User: What chemical problem does this site on HypA, a hydrogenase maturation factor from Acidobacteriaceae, pose for a nanobody?

Advisor: It offers an exposed strand edge beside a helix, with greasy side chains lying among charged ones. A binder has to pair with the backbone and cover the nonpolar surface without stranding a charge. All structures and changes in binding described here are computed, not measured.

User: Here are the sequences, each numbered sequentially rather than by an antibody scheme.

Target: MHEVGIANAILEAAQTEVARLAGTRLTRVGVRIGVLSGVDIDALEFALAALRKGTELEKIDVELQKCPRRNRCAKCGCEFETDLYSEPCPSCANEQVQLIGGEELELAFVEVDEA

Starting nanobody: QVQLQESGGGLVQAGGSLRLSCAASGSKLNIYYMGWYRQAPGKQRELVAAIASSGVEVYANSVKGRFTISRDNAANTVYLQMNSLKPEDTAVYYCNVVGSEDEEDEENYWGQGTQVTVSS

The two are predicted to dock like this:
Amino acid sequence: MHEVGIANAILEAAQTEVARLAGTRLTRVGVRIGVLSGVDIDALEFALAALRKGTELEKIDVELQKCPRRNRCAKCGCEFETDLYSEPCPSCANEQVQLIGGEELELAFVEVDEA
Amino acid sequence: QVQLQESGGGLVQAGGSLRLSCAASGSKLNIYYMGWYRQAPGKQRELVAAIASSGVEVYANSVKGRFTISRDNAANTVYLQMNSLKPEDTAVYYCNVVGSEDEEDEENYWGQGTQVTVSS
Repeated sequence: MHEVGIANAILEAAQTEVARLAGTRLTRVGVRIGVLSGVDIDALEFALAALRKGTELEKIDVELQKCPRRNRCAKCGCEFETDLYSEPCPSCANEQVQLIGGEELELAFVEVDEA
Repeated sequence: QVQLQESGGGLVQAGGSLRLSCAASGSKLNIYYMGWYRQAPGKQRELVAAIASSGVEVYANSVKGRFTISRDNAANTVYLQMNSLKPEDTAVYYCNVVGSEDEEDEENYWGQGTQVTVSS
């Protein structure tokens, strides 16, 4: 299952971050999920819960942060969110826009206590 | 040789804000983490917040929602925005860099510390 592999990678990444920081214990994980990532949020939540069951990670909190499609205008630099695949800059109508958000699939933050 | 330049500490009233900064320099420095630890009198040094080269942010539970860490990768500089400060935040804040010089092993580098004092 695609989301099971993603969930495992997220949990491994979070544990790796905590392992590098002396005296810390993982309590919460934040994950950025872009609307263009192709990830099923419900499936990911299920996979994260399943992988944590019966482990020391069972009681950590997991926050999934949905990230919208964002563009930046090549002409004026305006950054804007959009529901459309193709939308000119709302400020100057330039059609040359750069995708700058919406494809995220990444560990965003962790929170820790003293171990 | 890695050098850390800290700034931004001081005295502030409870509920106030401060912004700490720390710039790292060194020959062929590969930085894995930049962040802040703090130590109050009679207590052990504890993690406050850190940010990985990947952009992953780490926060102690005691500061979540009040402190924000950020990084300027081009300048090898880390910032700690401290809002809603409490007297319990009073401590010496130490910049910490986890990194390596010239493909050598990973090391911890520490700043000299900056005092943050929050009065009630």

How do they meet?

Advisor: In the model, binder residues Glu57, Tyr59 and Asn61 form backbone hydrogen bonds with the target's strand at Ala108, Val110 and Val112. The binder's Tyr33 and Glu106 reach the target's helix around Glu17, Arg20 and Leu21. Each trial swaps binder residues in the reference, meaning the best design so far.

User: What does V56W+V58Y do in CDR2?

Advisor: It brings a large predicted loss. Val56 rests against the target's Glu17 and Leu107, and Val58 against its Leu21, Val110 and Val112. With both aromatics in place, no reliable binding geometry emerges. Crowding is plausible, but neither swap can be singled out.

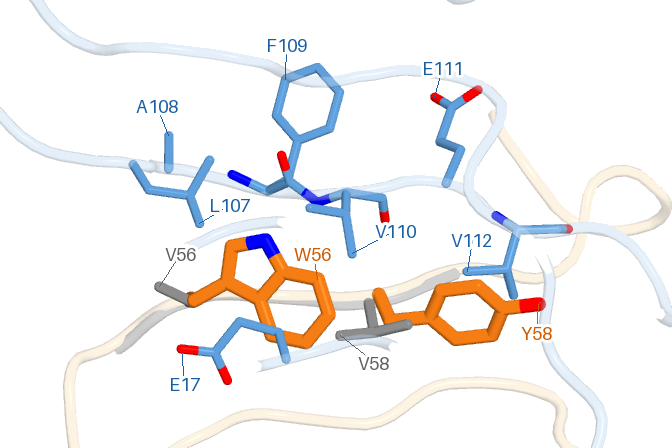
V56W+V58Y is laid onto the earlier pose near the target's Glu17 and Leu107 to Val112, with old side chains gray, new ones orange and target residues blue. In every panel, a dashed line is a polar contact in that particular model; the text goes by what most predictions agree on, which may be fewer bonds.

User: And Y33N+G55L, in CDR1 and CDR2?

Advisor: The pair scores about level with the reference and is not kept. Tyr33 hydrogen-bonds to the target's Glu17 and touches Arg20 and Leu21, while Gly55 grazes its Ala108. The variant docks differently, with Asn33 against the target's Phe46 and Leu55 lacking a lasting partner, so it says little about the original site.

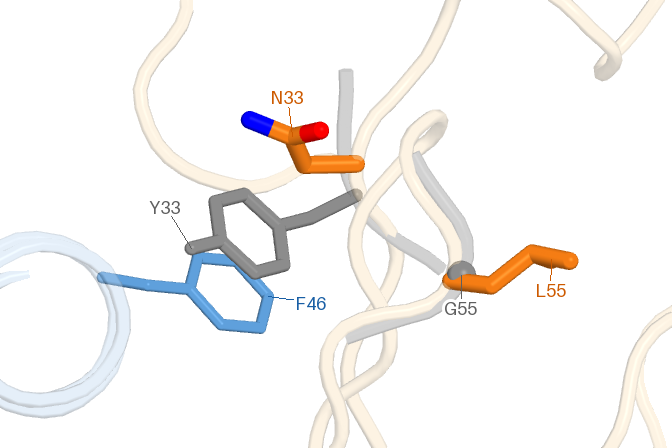
Y33N+G55L is shown near the target's Phe46, with the old binder laid onto the new pose.

User: What about E106S in CDR3?

Advisor: Predicted binding is essentially unchanged, so the reference stays. Glu106 forms a salt bridge with the target's Arg20, and serine holds no contact. The bridge may be worth little because water competes for both charges.

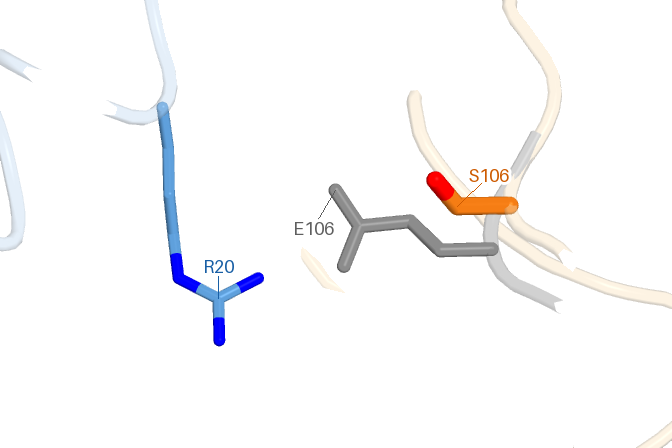
E106S is shown with the target's Arg20.

User: And E101V, in the same loop?

Advisor: It makes no real difference in silico and is set aside. Neither glutamate nor valine stays in touch with the target, so the added greasy group has nothing to cover.

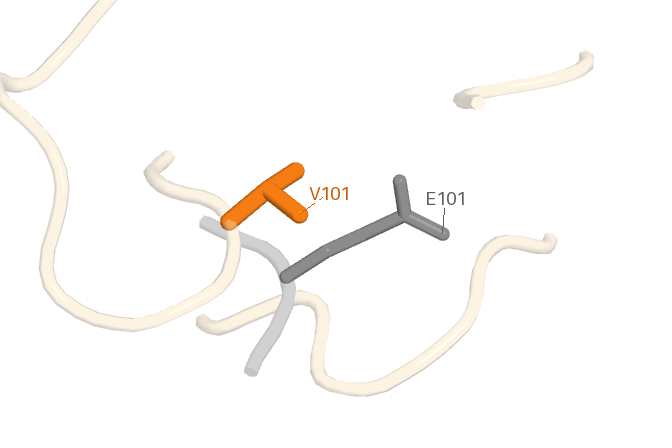
E101V is shown with no target residue close enough to draw.

User: What happens with V58I?

Advisor: It is predicted to bind more tightly and becomes the reference. Like valine, Ile58 nestles among the target's Leu21, Val110 and Val112. Its extra carbon probably fills this nonpolar patch better while keeping the branched shape that suits a strand.

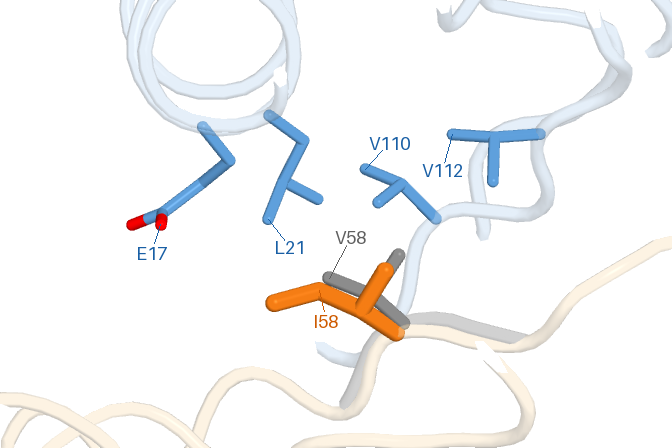
V58I is shown with the target's Glu17, Leu21, Val110 and Val112.

User: How does V56H fare?

Advisor: It scores far below the reference. Val56 lies against the target's Glu17, Leu107 and Phe109, whereas the histidine variant cannot be placed with any certainty. A polar ring may suit this largely greasy spot poorly, though there are no dependable new contacts to check that against.

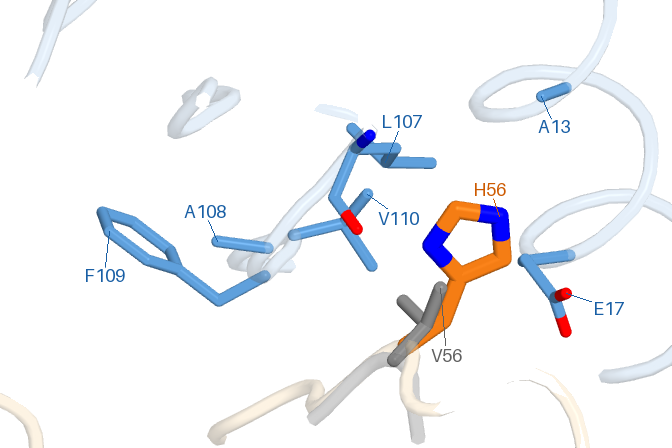
V56H is laid onto the earlier pose near the target's Glu17, Leu107 and Phe109.

User: And I58L?

Advisor: The predicted loss is large, so isoleucine stays. Leu58 still touches the target's Leu21 and Val110, but trades Val112 for Glu17. Leucine has the same volume and branches one carbon farther from the backbone, which suggests that shape matters here as well as greasiness.

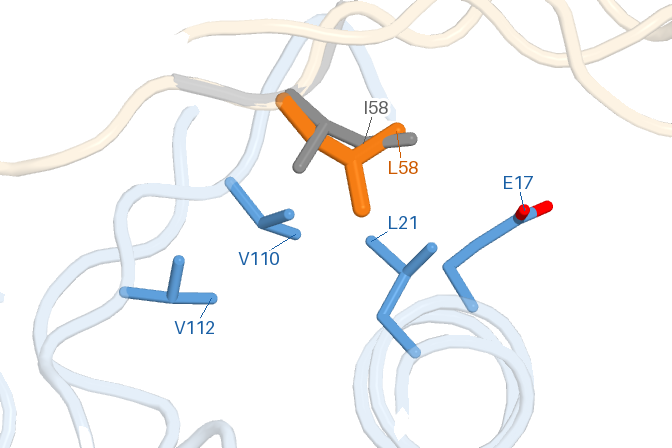
I58L is shown with the target's Glu17, Leu21, Val110 and Val112.

User: What does S54D do in CDR2?

Advisor: It underperforms in silico and is dropped. Ser54 only brushes the target's Glu17, and aspartate puts a negative charge beside that carboxylate. Repulsion is the likely cost.

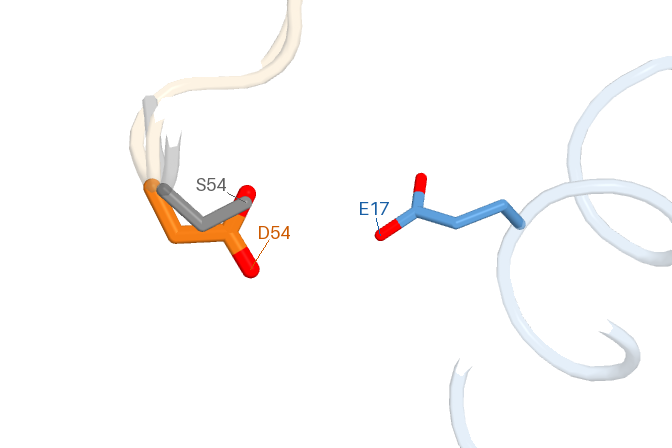
S54D is shown with the target's Glu17.

User: And A52P, nearby?

Advisor: This is a predicted gain, carried forward with Ile58. Ala52 hardly reaches the target's Glu17, while the proline ring sits against it. Closer contact may explain the gain, as may a stiffer CDR2.

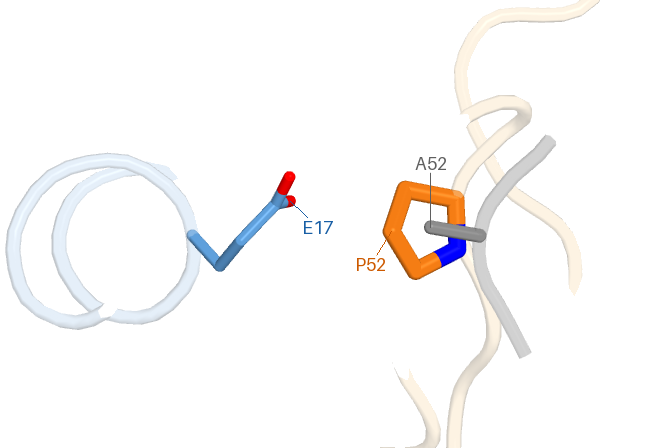
A52P is shown with the target's Glu17.

User: What comes of P52R+E106Y?

Advisor: The pair is predicted to bind far more weakly, and the reference stands. Arg52 keeps contact with the target's Glu17 and adds a salt bridge to it, while Tyr106 gives up the bridge to Arg20. Elsewhere, the binder's Tyr33 leaves the target's Leu21, and its Lys64 leaves Phe109. Since serine is tolerated at 106, a bulky arginine disturbing the fit is the likelier cause, but this trial cannot separate the swaps.

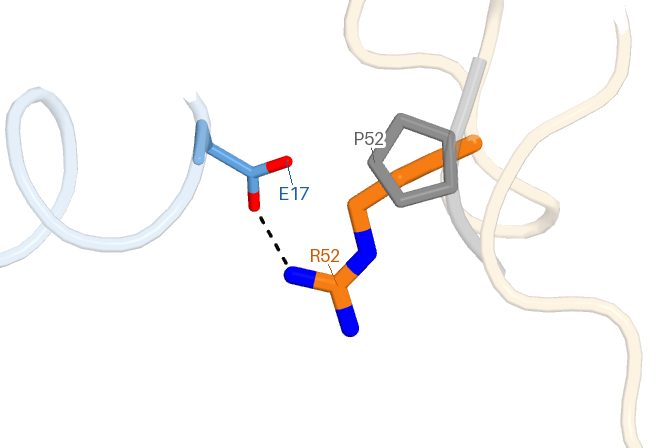
P52R is shown with the target's Glu17.

User: What about Y33R+E57L?

Advisor: Together they outperform the reference in silico, and both are kept. Arg33 retains tyrosine's contact with the target's Leu21 and adds a hydrogen bond to the backbone of Arg20, despite their like charges. Leu57 preserves the backbone bonds to the target's Ala108 and Val110 and, like glutamate, leans on Phe109. Leucine seems a better partner for that ring, but either swap could be responsible.

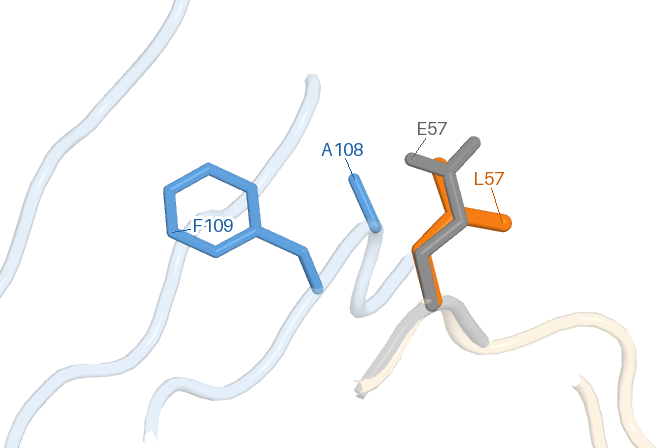
E57L is shown with the target's Ala108 and Phe109.

User: And S54T?

Advisor: It scores on a par with the reference, so serine remains. In this design Ser54 hydrogen-bonds to the target's Glu17, and threonine does the same. The shared hydroxyl appears to be the useful part.

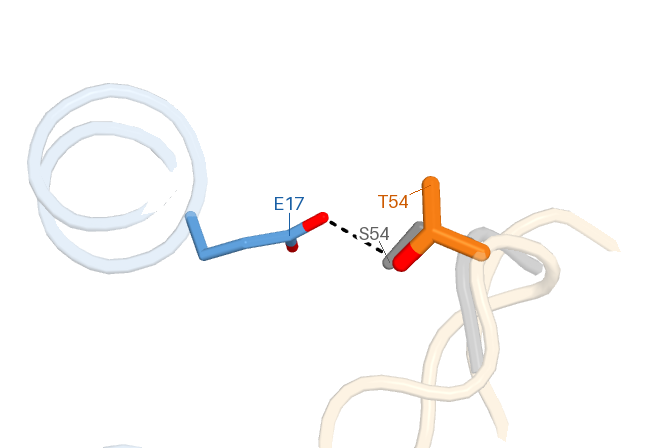
S54T is shown with the target's Glu17.

User: What does E107K do in CDR3?

Advisor: The prediction hardly moves, and the swap is not adopted. Neither side chain has a persistent partner on the target, which probably explains why reversing the charge goes unnoticed.

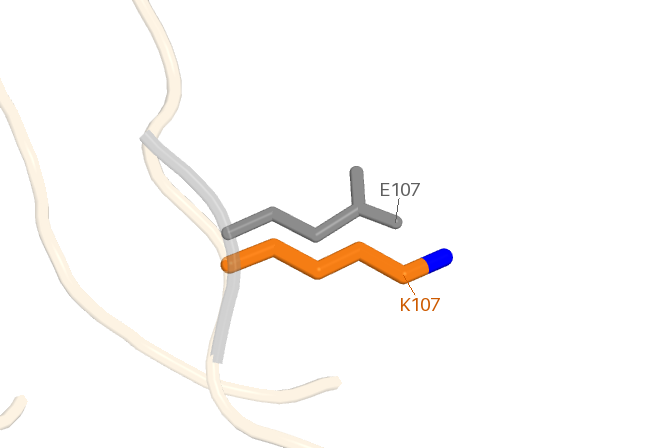
E107K is shown with no target residue close enough to draw.

User: And E106F?

Advisor: There is no appreciable predicted change, and glutamate stays. Phenylalanine loses the salt bridge to the target's Arg20 and finds nothing in its place. As with serine, the bridge looks dispensable.

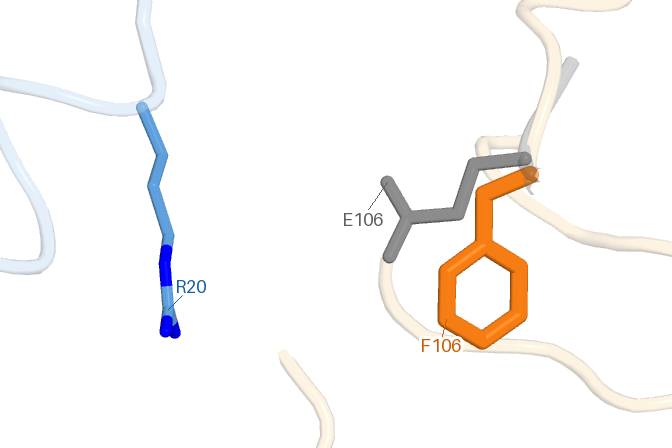
E106F is shown with the target's Arg20.

User: How about V56F?

Advisor: It ties with the reference in silico and is not kept. Val56 touches the target's Leu107 and Phe109, and phenylalanine extends that to Glu17, Ala108 and Val110. However, the binder's Arg33 and Ser54 lose their hydrogen bonds to the helix, so gains and losses may cancel. It also suggests that size alone does not explain the histidine result.

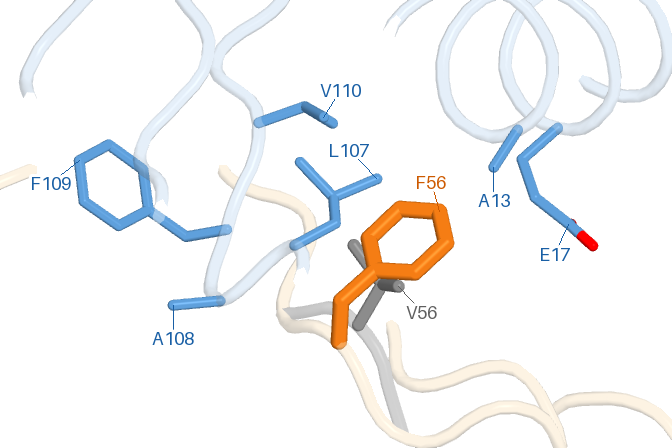
V56F is shown with the target's Glu17 and Leu107 to Val110.

User: And R33F?

Advisor: Predicted binding holds about steady, so arginine remains. Phe33 keeps the contact with the target's Leu21, shedding both the hydrogen bond to Arg20's backbone and the nearby like charge. Those effects may offset each other. This hints that Leu57 drives the earlier paired gain, though that swap is never tested alone.

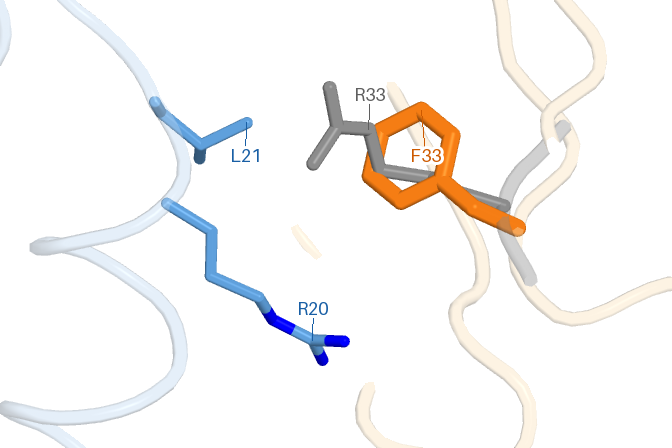
R33F is shown with the target's Arg20 and Leu21.

User: Which design comes out best overall?

Advisor: The one carrying Y33R+A52P+E57L+V58I. It scores far above the start, and its interface is predicted with confidence.

Final nanobody: QVQLQESGGGLVQAGGSLRLSCAASGSKLNIYRMGWYRQAPGKQRELVAAIPSSGVLIYANSVKGRFTISRDNAANTVYLQMNSLKPEDTAVYYCNVVGSEDEEDEENYWGQGTQVTVSS

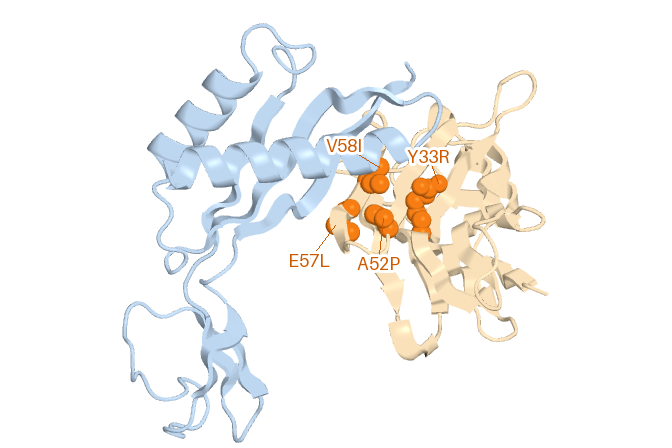
The final complex shows the target in pale blue and the binder in pale orange, with side chains that differ from the start as orange spheres.

User: So what does this target want from a binder?

Advisor: The predictions favor an interface carried by CDR2 and the adjoining framework, with binder positions 57, 59 and 61 pairing backbone to backbone along the target's Ala108 to Val112. At binder position 58 they favor isoleucine, fitted among the target's Leu21, Val110 and Val112. Position 56 takes a nonpolar side chain, valine or phenylalanine, and leucine at 57 plausibly suits the target's Phe109.

Facing the target's Glu17, they favor a compact proline at binder position 52 and a small hydroxyl side chain at 54. At 33, arginine and phenylalanine cover the target's Leu21 to similar effect. The CDR3 positions tried alone, 101, 106 and 107, matter little.

They disfavor leucine at 58, histidine at 56 and a negative charge at 54. Tryptophan at 56 with tyrosine at 58 is also a combination to avoid, as is arginine at 52 with tyrosine at 106. In these models, a close fit appears to count for more than an extra salt bridge.